Q: The target is a DUF4224 domain-containing protein from Xanthomonadaceae.

Target sequence: MSGEVLTFEDLRRLCAPIGPSPRTATVVRWANDQGIRYKYDGRGGIWTTLDALNAALGLQQHNDIEMDTEQELM

Starting minibinder: SRRERLKREIADLADFLTNLSHIISGATRYRNSLARTGGASPAELADMKEDIKDQIALYYETVARFKAKEAALQ

Modelled complex:
């Protein structure tokens, strides 16, 4: 479930769902501004997971079960 | 506090600069690989070059923002 991968093309579509496909700088700036955590794909793009997207949306609250609330962010 | 917010913003910009450097490096290597192997047309290579130029412009814009925030902290 949390292993769903969003590729760079997926992120391009989320960044600009209609109209021309945005350039890399636009997508990366957008992802950064949205607080989406991502990894490099090795070809000049990025990828992320559905969990990271949901976390950026505030849909998956940081939960004490995974760690301790206060130590998870330094 | 304004000082702590500035420090956090500076750290975030530093992280973004690191991310951008990896993305630019990956894109450059990938484009070079395609050029050497004949995996992309001249038009595609030119488009990739323009895309990388946009990424570099964003990088230097971000450097300027980083330096401005450092100056404000001092």
């Amino acid at each position: 479930m949390s292993g769903e991968v969003l590729t760079f093309e997926d992120l391009r579509r989320l960044c600009a769902p209609i109209g021309p496909s945005p350039r890399t700088a636009t997508v990366v700036r957008w992802a950064n501004d949205q607080g989406i955590r991502y990894k490099y794909d090795g070809r000049g793009g990025i990828w992320t997971t559905l969990d990271a997207l949901n976390a950026a949306l505030g849909l998956q609250q940081h939960n004490d079960i995974e760690m301790d609330t206060e130590q998870e962010l330094m | 506090s304004r000082r702590e917010r500035l420090k956090r913003e500076i750290a975030d910009l530093a992280d973004f600069l690191t991310n951008l450097s990896h993305i630019i490096s990956g894109a450059t290597r990938y484009r070079n690989s395609l050029a050497r192997t004949g995996g992309a047309s001249p038009a595609e290579l030119a488009d990739m070059k323009e895309d990388i130029k946009d990424q570099i412009a964003l990088y230097y814009e971000t450097v300027a923002r980083f330096k401005a925030k450092e100056a404000a902290l001092q």

All structures and binding changes here are computed predictions, not experimental observations.

What comes of swapping the binder's F to Q at position 16 and E to N at position 50?

A: F16 rests against target V28 and N32, while E50 grazes target R23. The design ranks lower than the start, with no reliable pose. Losing aromatic packing may hurt, but either swap could be responsible.

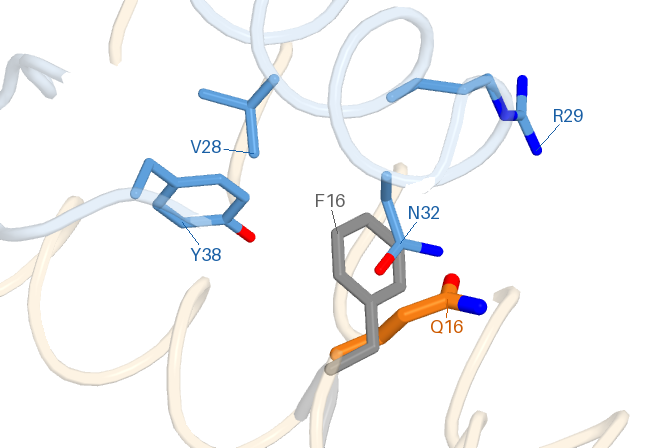
F to Q at position 16 near target V28 and N32, with the old side chain gray, the new one orange and target residues blue. Throughout, dashed lines are the polar contacts of just the one model drawn; a bond that most other predictions lack is treated as absent in the text.

Q: And E to Q at position 50 alone, beside target R23?

A: This is predicted to diminish binding, and the pose is uncertain. The negative charge may help attract the arginine despite little direct contact.

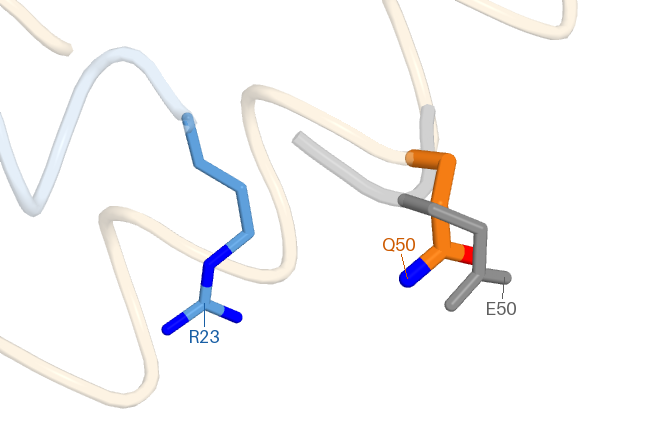
E to Q at position 50, with target R23.

Q: What about D to L at position 51?

A: D51 forms a salt bridge with target R23 and hydrogen bonds with target T24. The design ranks far lower and cannot be placed confidently, probably because leucine's side chain supplies neither interaction.

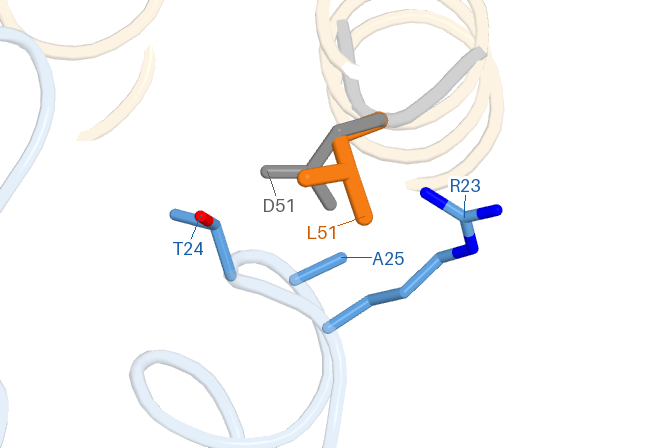
D to L at position 51, with target R23, T24 and A25.

Q: E to A at position 4, with A to G at position 27?

A: E4 has no lasting target contact, and A27 brushes target R43 and G44. The pair is predicted to boost binding greatly, making this the current lead. Contacts at both positions stay similar, but binder F16 gains packing against target R29, and binder D54 loses its salt bridge to target R23. Glycine might ease the fit against the target loop, though neither swap is tested alone.

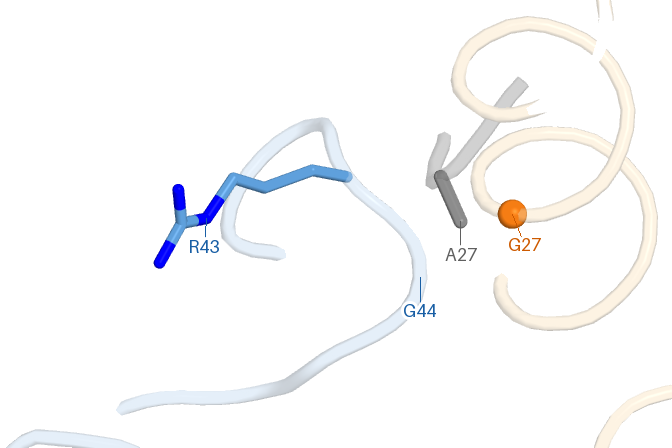
A to G at position 27, with target R43 and G44.

Q: From that lead, I to K at position 23 and E to I at position 61?

A: I23 nestles among target V28, Y40, G44 and I46; E61 only skims target R29. This is expected to be a much weaker binder, with no dependable pose. Putting a charge into that largely nonpolar patch is a plausible cause.

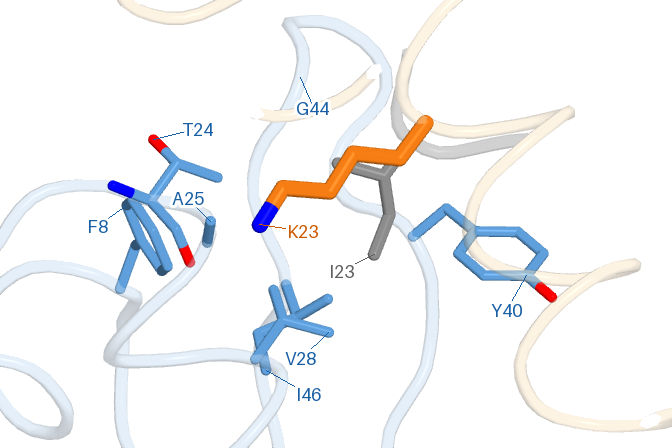
I to K at position 23, with target V28, Y40, G44 and I46.

Q: H to V at position 22, plus I to S at position 23?

A: H22 lies against target Y40 and hydrogen bonds to it, next to I23's patch. The design ranks far lower, its placement unresolved. Both side chains shrink, which may leave that surface poorly covered.

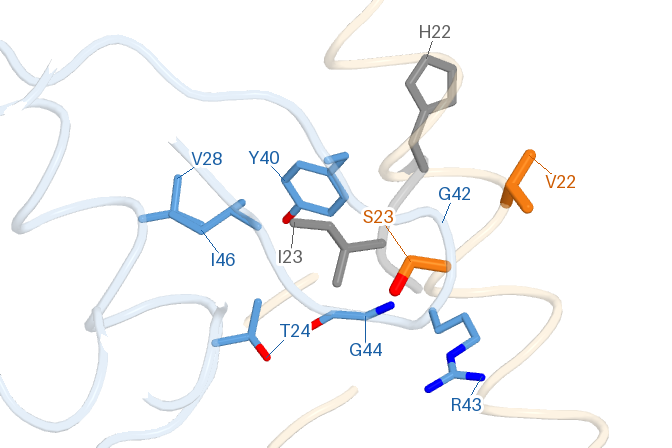
H to V at position 22 and I to S at position 23, with target V28, Y40 and I46.

Q: How about E to V at position 50 and D to T at position 51?

A: Both acids lie by target R23, and D51 hydrogen bonds to target T24. The swaps are predicted to destabilize the complex severely. No clear pose emerges, but removing two negative charges beside an arginine is likely costly.

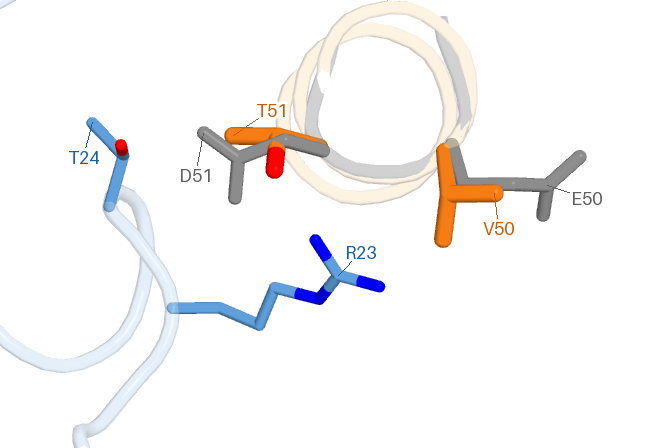
E to V at position 50 and D to T at position 51, with target R23 and T24.

Q: I to L at position 23, together with D to L at position 51?

A: I23 covers the patch around target V28, and D51 holds target T24. This ranks far lower, without a trustworthy pose. Leucine at 51 already fares badly alone, so this says little about leucine at 23.

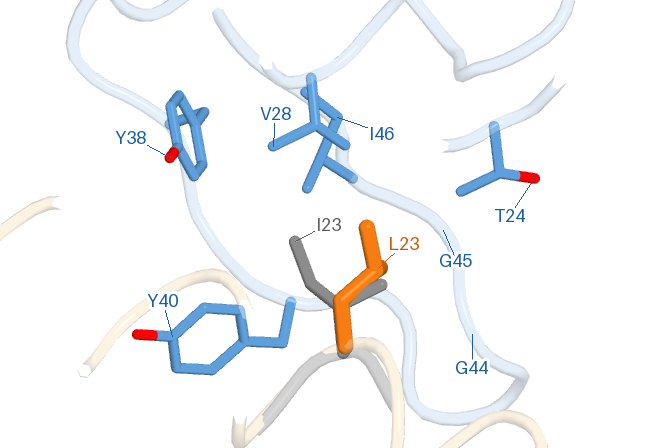
I to L at position 23, with target V28, Y40 and I46.

Q: R to E at position 8 and F to D at position 16?

A: R8 has no consistent target partner, whereas F16 meets target V28, R29 and N32. Binding is predicted to diminish sharply, and the pose is unclear. A small, charged aspartate probably cannot replace the ring's packing.

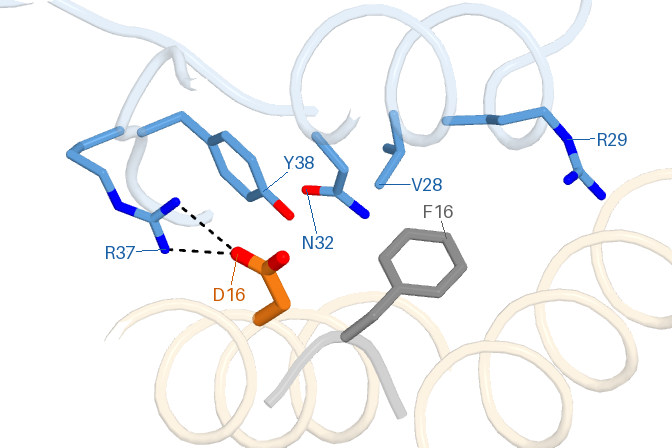
F to D at position 16, with target V28, R29 and N32.

Q: What of T to I at position 18 and E to A at position 50?

A: T18 lightly touches target Y40, as E50 does target R23. The design ranks far lower. I18 makes no stable contact, and A50 still grazes the arginine. Lost charge may contribute, but these small contact changes don't explain so large a drop.

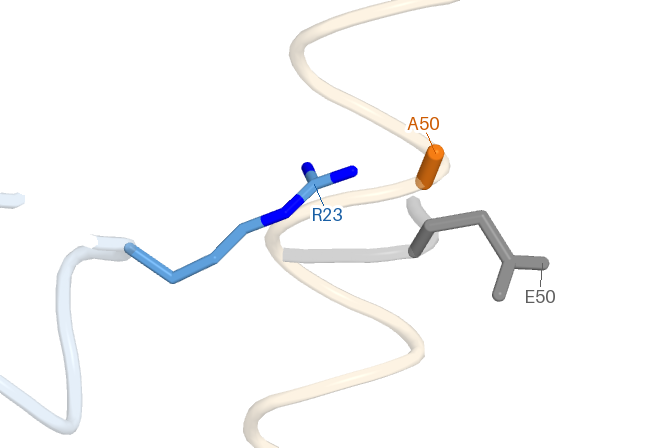
E to A at position 50, with target R23.

Q: E to D at position 50, with L to K at position 58?

A: E50 borders target R23, and L58 leans on target A25 and R29. A much weaker binder is expected, with no settled pose. Position 50 keeps its charge, so suspicion falls on lysine beside the positive target R29, though the shorter acid could matter too.

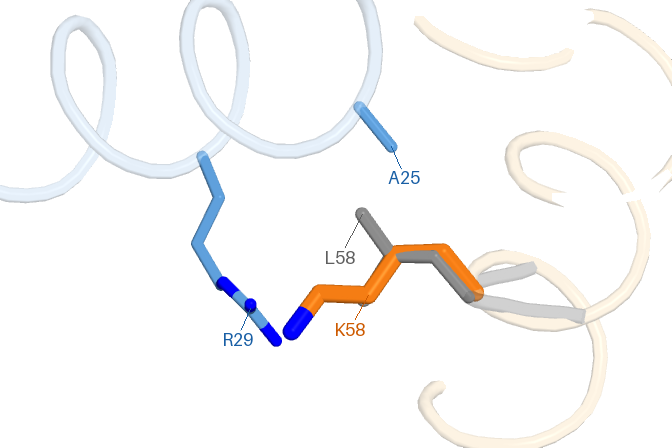
L to K at position 58, with target A25 and R29.

Q: T to D at position 18 and Y to R at position 30?

A: T18 just reaches target Y40, and Y30 lies against target R43. The pair is predicted to destabilize the complex greatly. D18 has no steady partner, while binder R30 still meets target R43 and may repel it. Binder D54 regains its salt bridge, but target Y40 loses its hydrogen bond from N19 and its packing from I23.

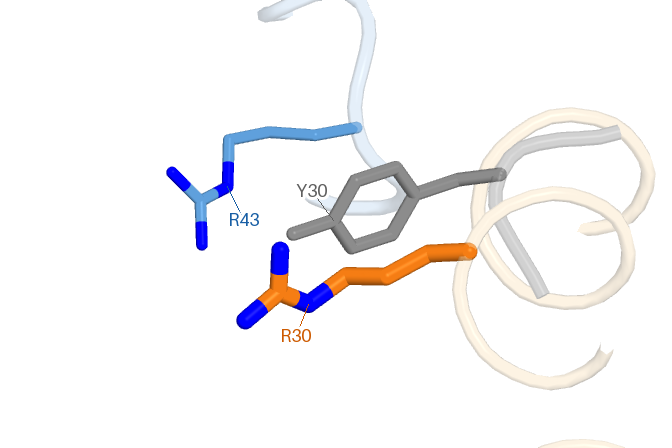
Y to R at position 30, with target R43.

Q: F to Y at position 16, plus D to H at position 51?

A: F16 sits on the target helix around V28; D51 engages target R23 and T24. The design ranks far lower and lacks a convincing pose. Losing the aspartate could suffice, leaving tyrosine's effect unknown.

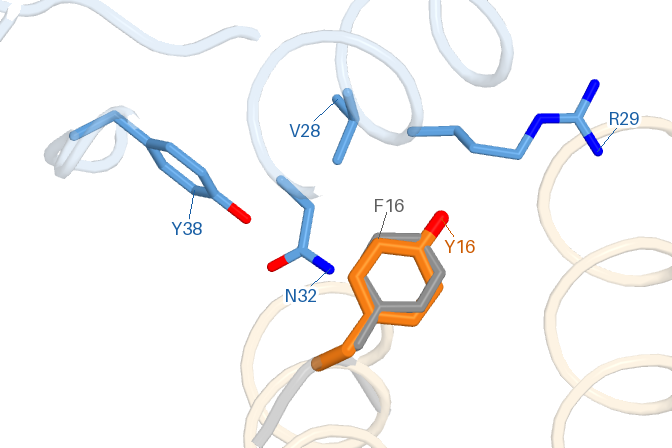
F to Y at position 16, with target V28, R29 and N32.

Q: What about L to I at position 17?

A: L17 makes no persistent target contact. The swap is predicted to boost binding greatly and joins the current lead. I17 makes none either, so contacts don't explain the gain. It might alter how the binder's own helices pack.

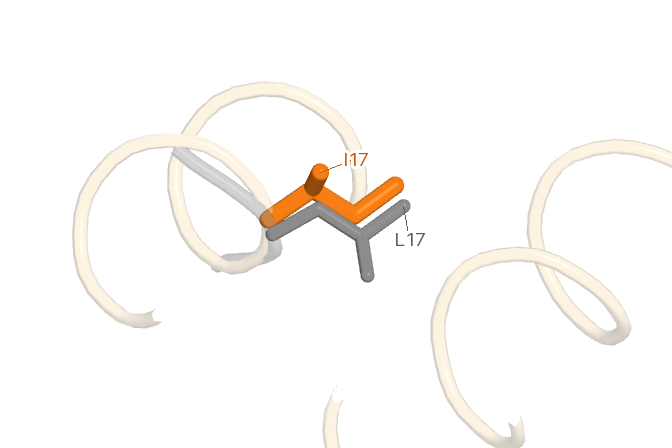
L to I at position 17, with no target residue near enough to draw.

Q: N to T at position 19?

A: N19 touches and hydrogen bonds to both target Y38 and Y40. This ranks far below the current lead. T19 keeps only the contacts with Y40, suggesting that threonine is too short to bridge the two.

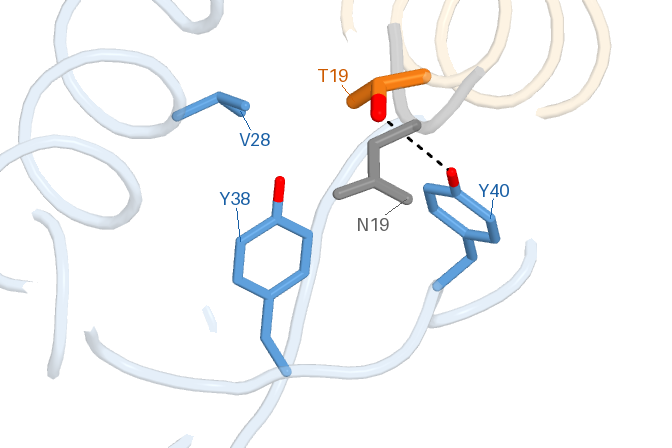
N to T at position 19, with target Y38 and Y40.

Q: N to D at position 19, with Q to L at position 55?

A: N19 bridges those tyrosines, and Q55 rests on target T24 and A25. This is expected to be a stronger binder and becomes the current lead. D19 keeps both hydrogen bonds, and L55 adds packing against target V28. Binder F16 loses contact with target R29, and D51 loses its bond to target T24's backbone. Keeping the bridge while extending nonpolar contact may explain the gain, but the swaps' effects cannot be separated.

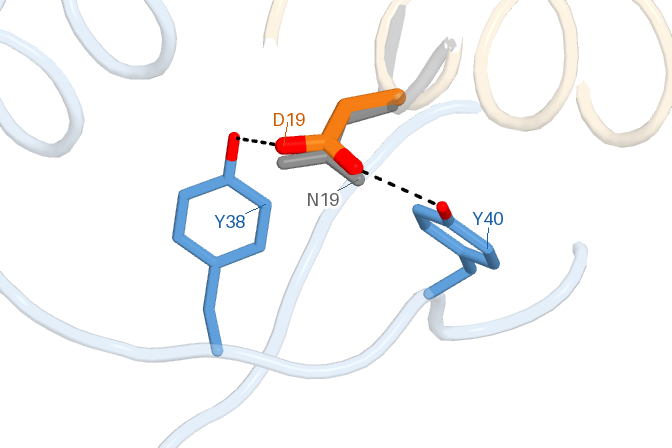
N to D at position 19, with target Y38 and Y40.

Q: And D to W at position 19?

A: D19 bonds to both target tyrosines. The swap is predicted to diminish binding substantially. W19 lies across target Y38, K39 and Y40 but makes neither hydrogen bond, although binder H22 gains one to Y40. Bulk apparently cannot replace the polar bridge.

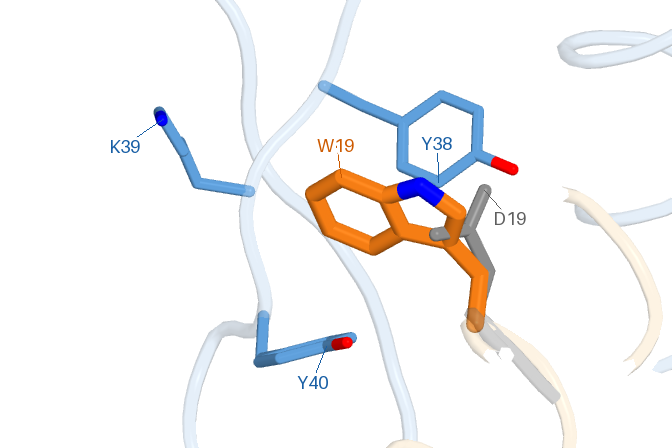
D to W at position 19, with target Y38, K39 and Y40.

Q: Which design comes out best overall?

A: The one carrying A4, I17, D19, G27 and L55. It ranks far higher than the start, with a confidently predicted interface.

Final sequence: SRRARLKREIADLADFITDLSHIISGGTRYRNSLARTGGASPAELADMKEDIKDLIALYYETVARFKAKEAALQ

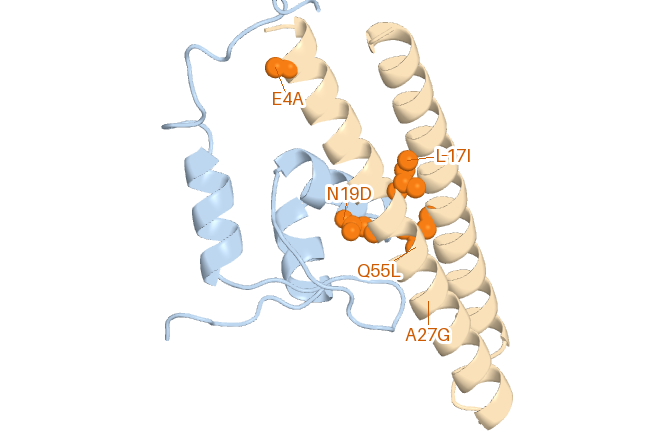
The final complex, with the target pale blue, the binder pale orange and side chains that differ from the start as orange spheres.

Q: So what does this target want from a binder?

A: On the binder's first helix, the predictions favor phenylalanine at 16 against target V28 and N32, and isoleucine at 23 in the patch around target V28 and I46. They prefer aspartate or asparagine at 19 to bond with both target Y38 and Y40. The best design also keeps H22 against target Y40 and Y30 against target R43.

On the second helix, they favor aspartate at 51 for target R23 and T24, glutamate at 50 nearby, and leucines at 55 and 58 along the target helix. Away from the contacts, isoleucine at 17 is favored by itself, whereas A4, G27, D19 and L55 have support only from paired swaps.

They argue against removing the acids at 50 and 51 or breaking the bridge at 19. Paired swaps also suggest avoiding polar replacements at 16 and 23, and positive charges facing target R29 or R43.